The target is a GAF domain-containing protein from Alphaproteobacteria, possibly just one domain of it: MDCLRLQTLETAPDLYAALDQLMAEIVGHKLFTLMVIDHATREAARVYSSNPEAYPVKGRKPLGGMGVWGAQVLDKGMAYIGEDADDLRSVFPDHETIRGLGCESVLNVPVYDQDTVIGTMNLLHEAHWYCLAHIARCAPFAASLAPRFAAWSAQSHG

The starting design was a 92-residue minibinder: RRRRRRRRFRRLNSDRRERLLEILEEYKEEFEELLEEFSDDPATKWAIRQVLFYISKILKEKDFSEDQLEDLFEFADEVEEFLRFIRARRRR

Here is the predicted structure of the unmutated complex.
């Protein structure tokens, strides 16, 4: 079932847009973004956004001082679920923008290469939307992003 | 599933909890074997380690509410799908 969807996705001409639609269908989101991490500069670059007016593709953010979220997602490589607006307020400086989009929960799924996190797949929705089943459901799709994120990073050397 | 949440039998939740833990223990063992087969695929290896982390957390929990058990069986189903995916990437 989901394995067949993954094979189709891996051959899609616009992988990021196809993944956006698939994640909306099988998990659900009001906002979907993909971020690639440049460990040399300690920045994250948004390479895809389902809402570019609020979260533009070219946006870059320094990763320093990310606190507990950074320790969990970036250092330990573990997915994060923020359950409600209070969780998001405690973690994300942009929580008011998130809430303005109708989002009060988040699922951040790390993407790995060579034993390091090279990016994240991020889904946001109403409060209490995400659970552990979603982490498992997202895992194969997050894993499929690794070659594309690595290629994006190599291209950025130019 | 309000009808399944009518507190009829505490024993039913205990039996379901035991079955869930047995299923997850089996998946844990299968994933631990698979980790060695993906030494040259770090993205897949780390995805497996993430799933193993949550399986291990669940295996240490002492009690679950009825709603938690429903969510955790769904998690177990998704873990099985991920296991099928991993096996398919290795074969053929």
């Amino acid at each position: 079932m989901d394995c067949l969807r993954l094979q189709t996705l891996e051959t899609a001409p616009d992988l990021y847009a196809a993944l956006d639609q698939l994640m909306a269908e099988i998990v659900g989101h009001k906002l979907f973004t993909l971020m690639v991490i440049d460990h040399a500069t300690r920045e994250a670059a948004r390479v895809y956004s389902s809402n570019p007016e609020a979260y533009p593709v070219k946006g870059r953010k320094p990763l320093g001082g990310m606190g507990v979220w950074g320790a969990q997602v970036l250092d330990k490589g573990m997915a994060y679920i923020g359950e409600d607006a209070d969780d998001l307020r405690s973690v994300f400086p942009d929580h008011e923008t998130i809430r303005g989009l109708g989002c009060e929960s988040v699922l951040n799924v790390p993407v790995y290469d060579q034993d390091t996190v090279i990016g994240t797949m991020n889904l946001l929705h109403e409060a209490h939307w995400y659970c552990l089943a979603h982490i498992a459901r997202c895992a194969p799709f997050a894993a499929s992003l690794a070659p594309r994120f690595a290629a994006w990073s190599a291209q950025s050397h130019g | 599933r309000r009808r399944r949440r009518r507190r009829r039998f505490r024993r039913l939740n205990s039996d379901r909890r035991e079955r869930l833990l047995e299923i997850l223990e089996e998946y844990k063992e299968e994933f631990e074997e698979l980790l060695e087969e993906f030494s040259d695929d770090p993205a897949t290896k780390w995805a497996i380690r993430q799933v193993l982390f949550y399986i291990s957390k669940i295996l240490k929990e002492k009690d679950f509410s009825e709603d938690q058990l429903e969510d955790l069986f769904e998690f177990a189903d998704e873990v099985e799908e991920f296991l099928r995916f991993i096996r398919a990437r290795r074969r053929r």

The site combined a largely nonpolar helical stretch of the target (Leu132 to Ala143), the helix near its N-terminus (Cys3, Leu6), a strand carrying Pro110 and Tyr112, and loops at Met78/Ala79 and Gln114/Asp115. The binder met it with helices 2 and 3. From helix 2, Trp46 lay against the target's Tyr112, while Gln50 and Tyr54 hydrogen-bonded to the backbone of Ala79. From helix 3, Phe75, Phe82 and Phe85 covered nonpolar surface, and Glu78 formed a salt bridge with the target's Arg137.

All structures and binding effects described here were computed, not measured. At each step a script edited the parent sequence, meaning the best design up to that point.

Step 1, Tyr54His + Phe75Tyr, was predicted to diminish binding. In the parent, Tyr54 bonded to the target's Ala79 backbone and rested on Leu132 and Ile135, while Phe75 covered Leu132, Ala133 and Ala136. The variant could not be placed reliably, so there were no new contacts to compare. Histidine may have been too short, or the added hydroxyl at 75 unwelcome on a nonpolar patch. Neither edit was kept.

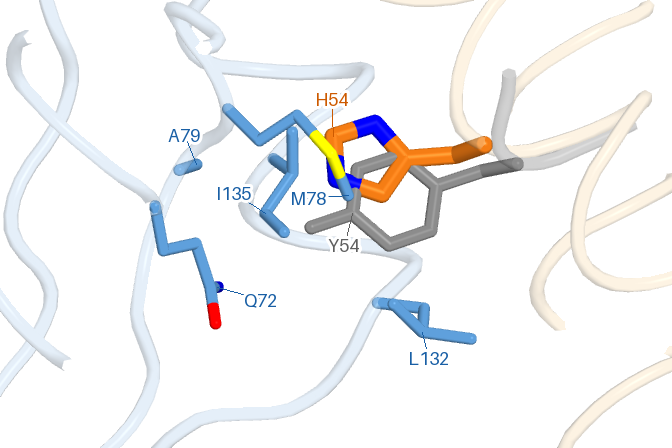
Tyr54His near the target's Met78, Ala79, Leu132 and Ile135, with the old side chain in gray, the new one in orange and target residues in blue. Only one of the repeated predictions is pictured each time, with dashes for its possible hydrogen bonds; a bond that most other predictions lack is treated as absent in the text.

In step 2, Glu81Gln left predicted binding essentially unchanged. This helix 3 glutamate only grazed the target's Met1 and Asp2, and glutamine made no lasting contact. Removing a negative charge near an aspartate might seem useful, but the position was probably too peripheral to matter. The parent stayed.

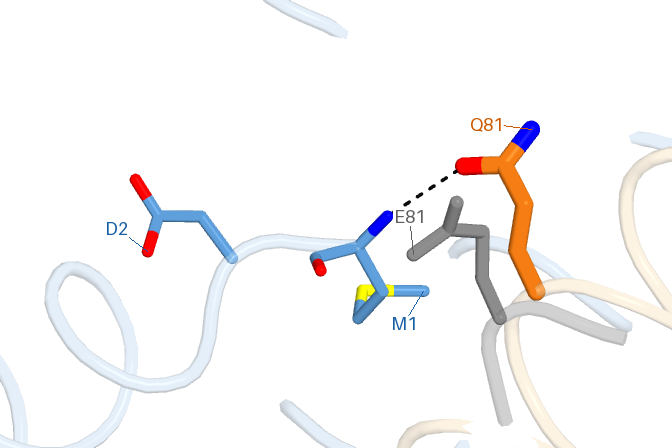
Glu81Gln beside the target's Met1 and Asp2.

Step 3 introduced Pro42Ser + Asp71Trp, which diminished predicted binding and was discarded. Pro42 in helix 2 had leaned on the target's Gln114, whereas Asp71 in helix 3 had no regular partner. The variant had no dependable bound arrangement, leaving it open whether the loss of a rigid proline or the arrival of a bulky indole was responsible.

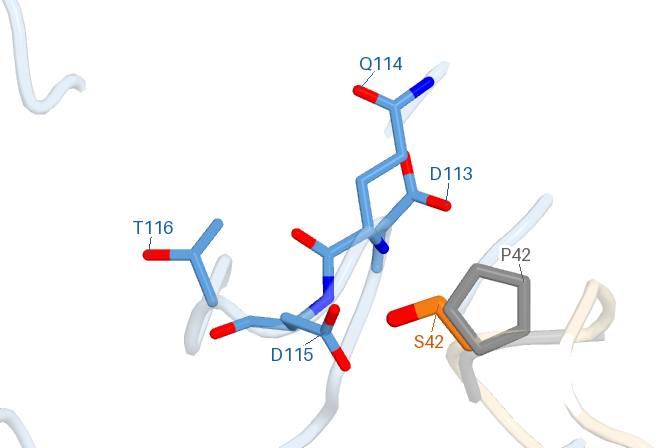
Pro42Ser near the target's Asp113 to Thr116, with the variant laid onto the earlier design's pose.

Val51Ile, in step 4, was predicted to boost binding and entered the parent sequence. Neither side chain at this helix 2 position touched the target consistently, and the only gain was elsewhere, between the binder's Glu81 and the target's Met1. The contacts do not really explain the result, although isoleucine's extra carbon and better helix propensity could have helped the binder hold its shape.

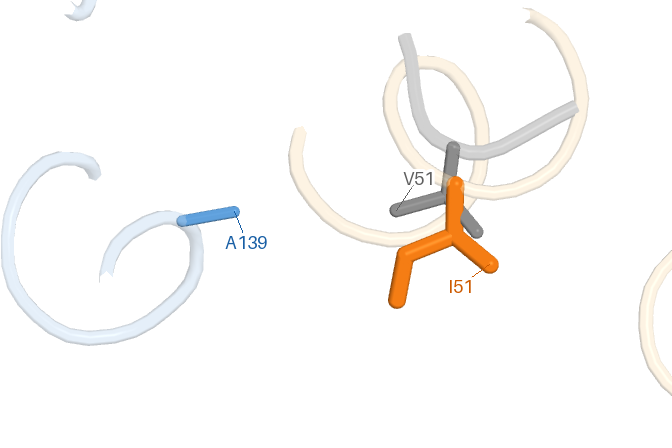
Val51Ile with the target's Ala139.

Step 5, Trp46Met + Arg89Asn, made no appreciable difference to predicted binding. Methionine preserved the tryptophan's contact with the target's Tyr112 and also reached Gln114. At the far end of helix 3, Arg89 had by now only brushed Leu6 and Gln7, and asparagine brushed Gln7. Neither original side chain seemed essential, but the parent was retained.

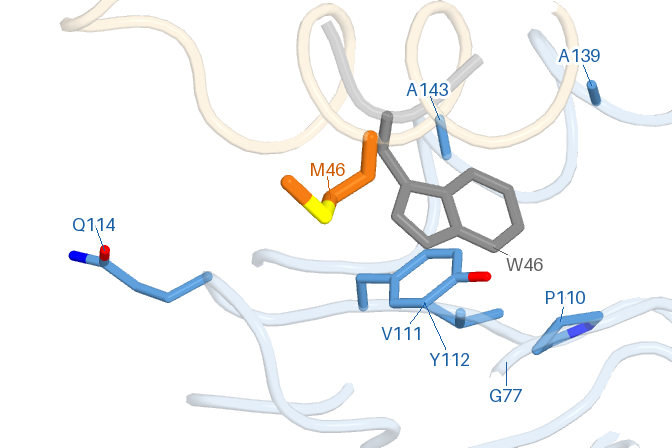
Trp46Met among target residues including Pro110, Tyr112 and Gln114.

With Glu74Tyr + Phe82Tyr in step 6, the prediction was a boost in binding, and both helix 3 edits were carried forward. Glu74 had touched the target's Ala133 and formed a salt bridge with Arg137. Tyrosine kept the Ala133 contact, hydrogen-bonded to Arg137 and extended onto Cys131, plausibly covering more surface while still offering the arginine a polar partner. Tyr82 sat on Cys3 and Pro140 as the phenylalanine had, and the binder's Gln50 gained a hydrogen bond to the backbone of Gly77. The contacts changed more at 74, but neither edit was tested alone.

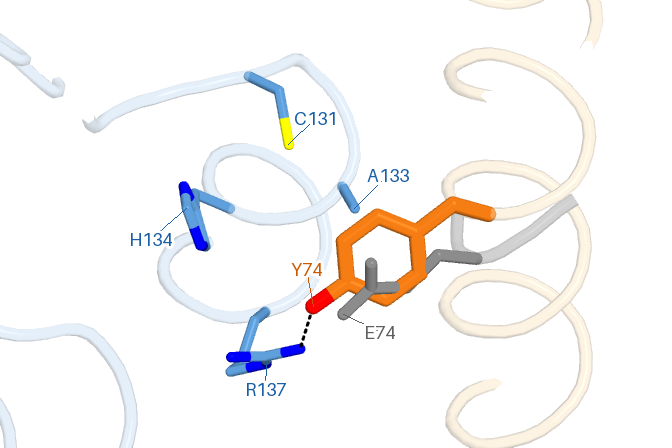
Glu74Tyr with the target's Cys131, Ala133, His134 and Arg137.

Step 7 was Phe53Asn, and predicted binding held level. Both residues lay against the target's Met78 from helix 2. A small amide served about as well as an aromatic ring, suggesting that this contact did not depend on much hydrophobic burial. The edit was not adopted here.

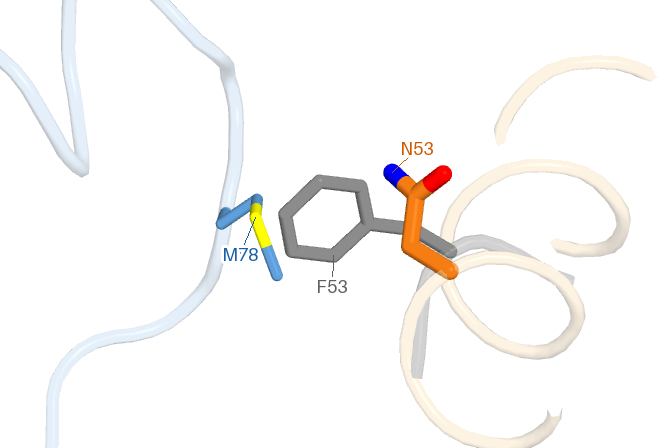
Phe53Asn next to the target's Met78.

Trp46Phe, in step 8, had little effect on predicted binding. The smaller ring met the target's Tyr112 just as the indole had. Together with the methionine variant, this suggested that the position had no particular need for tryptophan. The parent was unchanged.

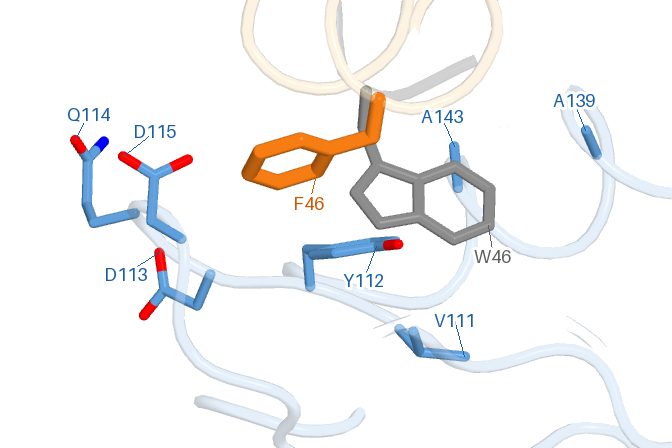
Trp46Phe near target residues including Tyr112, Gln114 and Ala143.

In step 9, Ala43Ser + Arg92Glu was predicted to neither boost nor diminish binding, and was set aside. Ala43 in helix 2 rested on the target's Ala143. Serine maintained that contact and added a hydrogen bond to the same residue's backbone, perhaps merely replacing a bond to water. Position 92, the binder's C-terminus, stayed clear of the target with either charge.

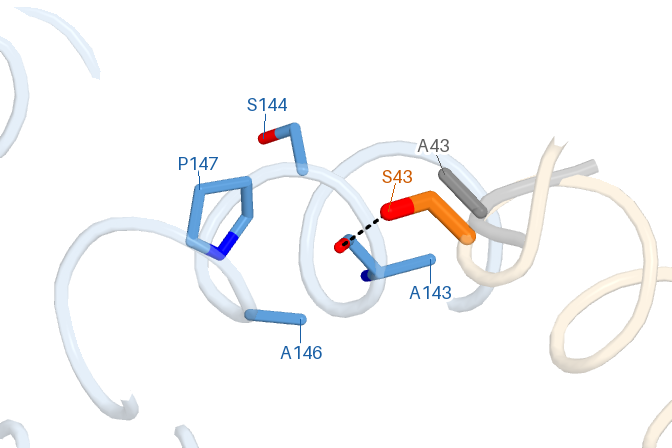
Ala43Ser with the target's Ala143, Ser144, Ala146 and Pro147.

Step 10 combined Trp46Phe + Tyr54Ser, which was predicted to diminish binding sharply and was dropped. Phe46 now touched the target's Pro110, Ala139, Ala142 and Ala143 as well as Tyr112. Serine, however, lost the tyrosine's hydrogen bond to Ala79 and scarcely reached Leu132 and Ile135. Helix 3 also loosened, with Tyr74 leaving Cys131 and Glu78 no longer packed against Ala133 and Arg137. Since Trp46Phe alone had been neutral in this same parent, Tyr54Ser was the likely cause. Serine has a hydroxyl too, but apparently could not deliver it far enough.

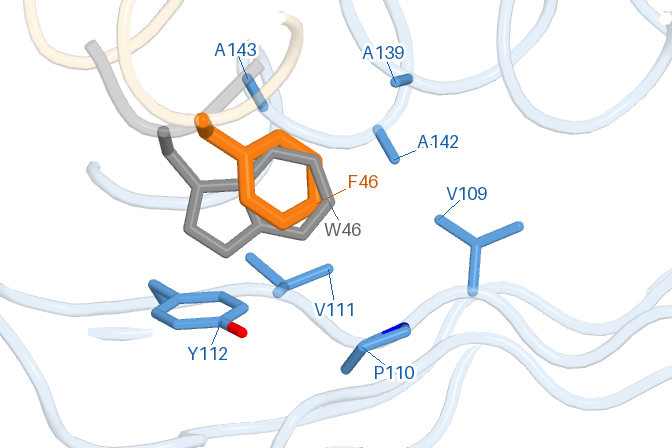
Trp46Phe among target residues including Pro110, Tyr112, Ala139, Ala142 and Ala143.

Phe53Asn + Phe85Tyr, in step 11, boosted predicted binding and gave a new parent sequence. Asn53 again lay on the target's Met78, and Tyr85 in helix 3 covered Cys3, Leu4 and Leu6 as the phenylalanine had. The binder's Trp46 picked up a contact with Asp113. Phe53Asn had been neutral by itself, which pointed to Phe85Tyr or to the combination. A hydroxyl may suit a partly exposed ring, but the nearly identical contacts offered no clear explanation.

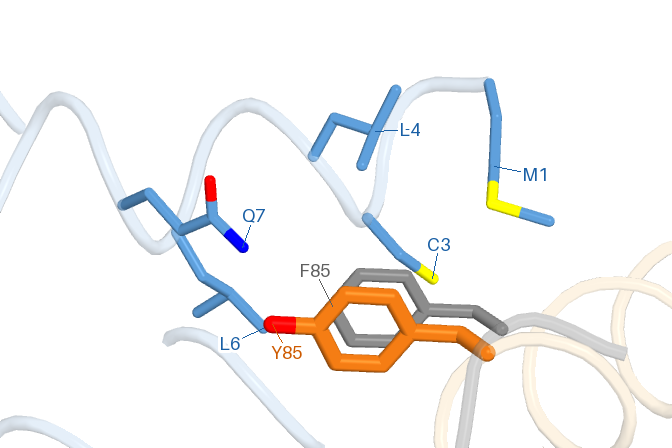
Phe85Tyr against the target's Met1, Cys3, Leu4, Leu6 and Gln7.

Step 12 brought Trp46Gly + Tyr54Arg, a pair predicted to boost binding, and both were kept. Trp46 had spread over the target's Tyr112 to Asp115, whereas glycine only skimmed Tyr112 and Ala143. Arg54 preserved the hydrogen bond to the Ala79 backbone and the contact with Leu132, while giving up packing on Met78, Ala79 and Ile135. Unlike serine or histidine, arginine has the length to stand in for tyrosine, with a hydrogen-bond donor at the end of a partly nonpolar stalk.

The rest of the interface changed too. The binder's Arg49 and Gln50 gained hydrogen bonds to the backbones of Gln114 and Pro110, respectively, and Ile51 came to rest on Ala139, while Tyr74 lost its contacts with Cys131, Ala133 and Arg137. Removing the indole may have let helix 2 settle closer to the target, though the contributions of the two edits could not be separated.

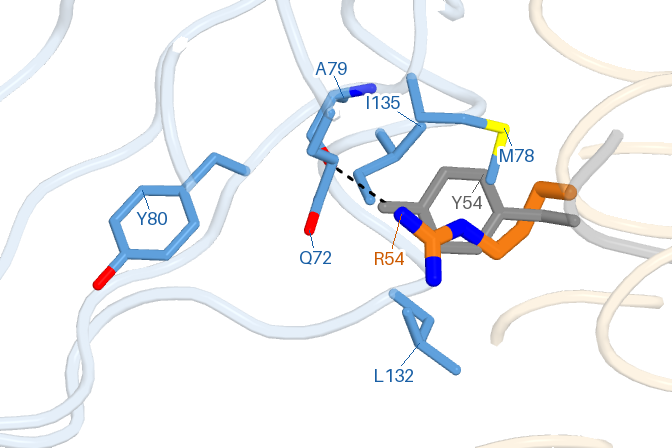
Tyr54Arg near target residues including Met78, Ala79, Leu132 and Ile135.

For step 13, Ala43Glu, predicted binding stayed about the same. Glutamate reached beyond the target's Ala143 to Ser144 and Pro147, but the binder's Gln50 lost its hydrogen bond to Ala79 and Tyr85 lost touch with Met1. The gains and losses may have cancelled, and alanine remained.

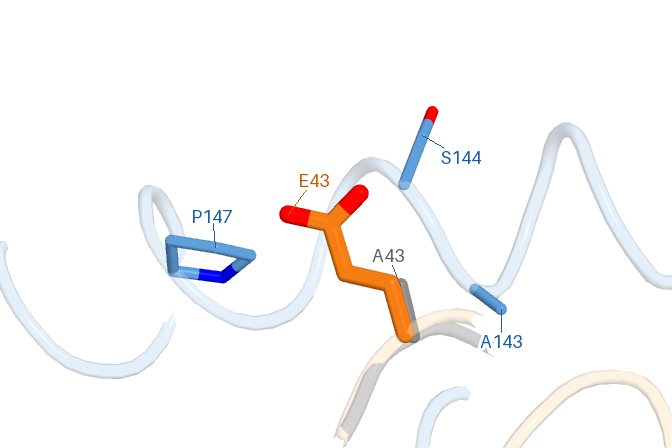
Ala43Glu with the target's Ala143, Ser144 and Pro147.

Step 14, Asp71Glu + Glu81Asp, was also neutral for predicted binding and was not retained. The longer Glu71 reached the target's Cys131 and Leu132 and bonded to the Leu132 backbone, where aspartate had made no stable contact. Asp81 packed against Met1, whereas glutamate had only grazed Met1 and Cys3. Meanwhile the binder's Glu78 came close to the like-charged Asp2, which may have offset any benefit.

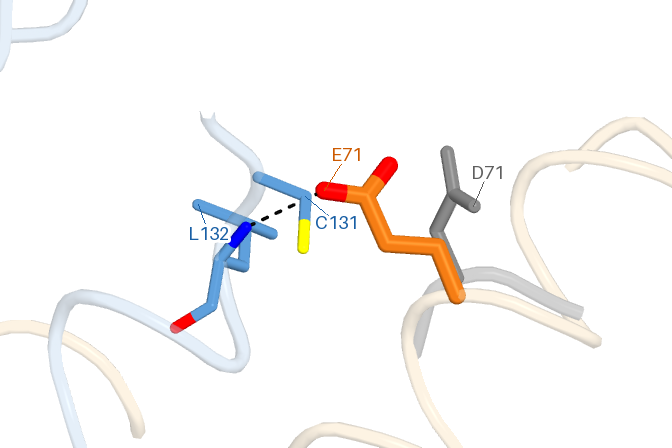
Asp71Glu beside the target's Cys131 and Leu132.

In step 15, Ala43Trp + Glu78Asn was predicted to diminish binding greatly and was rejected. In the parent, Ala43 sat on the target's Ala143, and Glu78 packed against Ala133 and Arg137 while forming a salt bridge with the latter. No trustworthy complex emerged for the variant. Position 43 had tolerated serine and glutamate, but an indole may have been too bulky, and neutral asparagine could not supply the salt bridge. Either change, or both, could have been responsible.

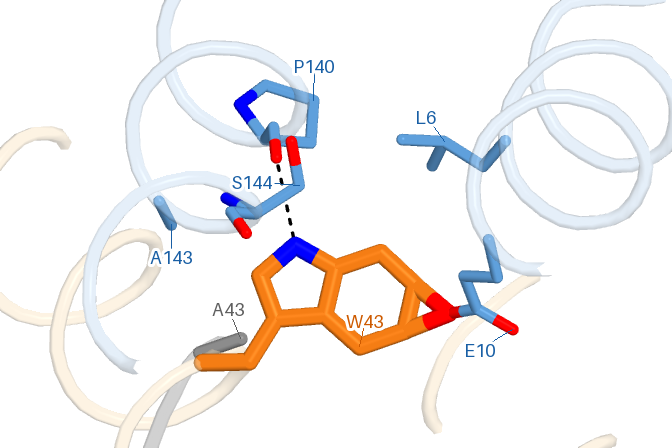
Ala43Trp near the target's Leu6, Glu10, Pro140, Ala143 and Ser144.

The best design overall was the one from step 12, carrying Trp46Gly + Val51Ile + Phe53Asn + Tyr54Arg + Glu74Tyr + Phe82Tyr + Phe85Tyr. It had a confidently modelled interface and was predicted to bind far better than the start: RRRRRRRRFRRLNSDRRERLLEILEEYKEEFEELLEEFSDDPATKGAIRQILNRISKILKEKDFSEDQLEDLFYFADEVEEYLRYIRARRRR

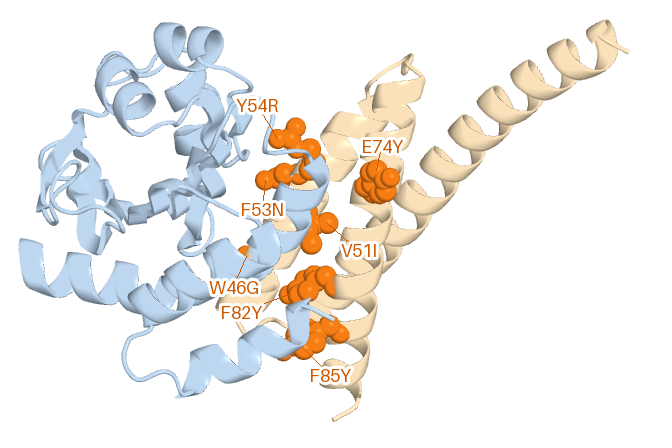
The final complex, with the target in pale blue, the binder in pale orange and the side chains that differ from the start as orange spheres.

For this target, the predictions favored a close-fitting helix 2 whose long polar side chains reached exposed backbone. The binder's Arg54 and Gln50 bonded to the target's Ala79, Gln50 also to Pro110, and Arg49 to Gln114, with a salt bridge to Asp115. Small or aliphatic residues at 43, 47 and 51 suited the target's Ala139, Pro140 and Ala143. Position 46 needed no large ring, with glycine favored alongside Arg54, and asparagine sufficed at 53, where it touched Met78 and bonded to Tyr112.

On helix 3, the favored design placed Phe75 over the target's Leu132, Ala133 and Ala136, tyrosines at 82 and 85 over Pro140 and the N-terminal helix, and an acidic residue at 78 opposite Arg137. The clearest thing to avoid was a short side chain at 54. The predictions also went against Phe75Tyr, Pro42Ser, Asp71Trp, Ala43Trp and Glu78Asn, though each was seen only as half of a pair. Extra contacts at the rim, such as those from serine or glutamate at 43 or glutamate at 71, brought no predicted gain.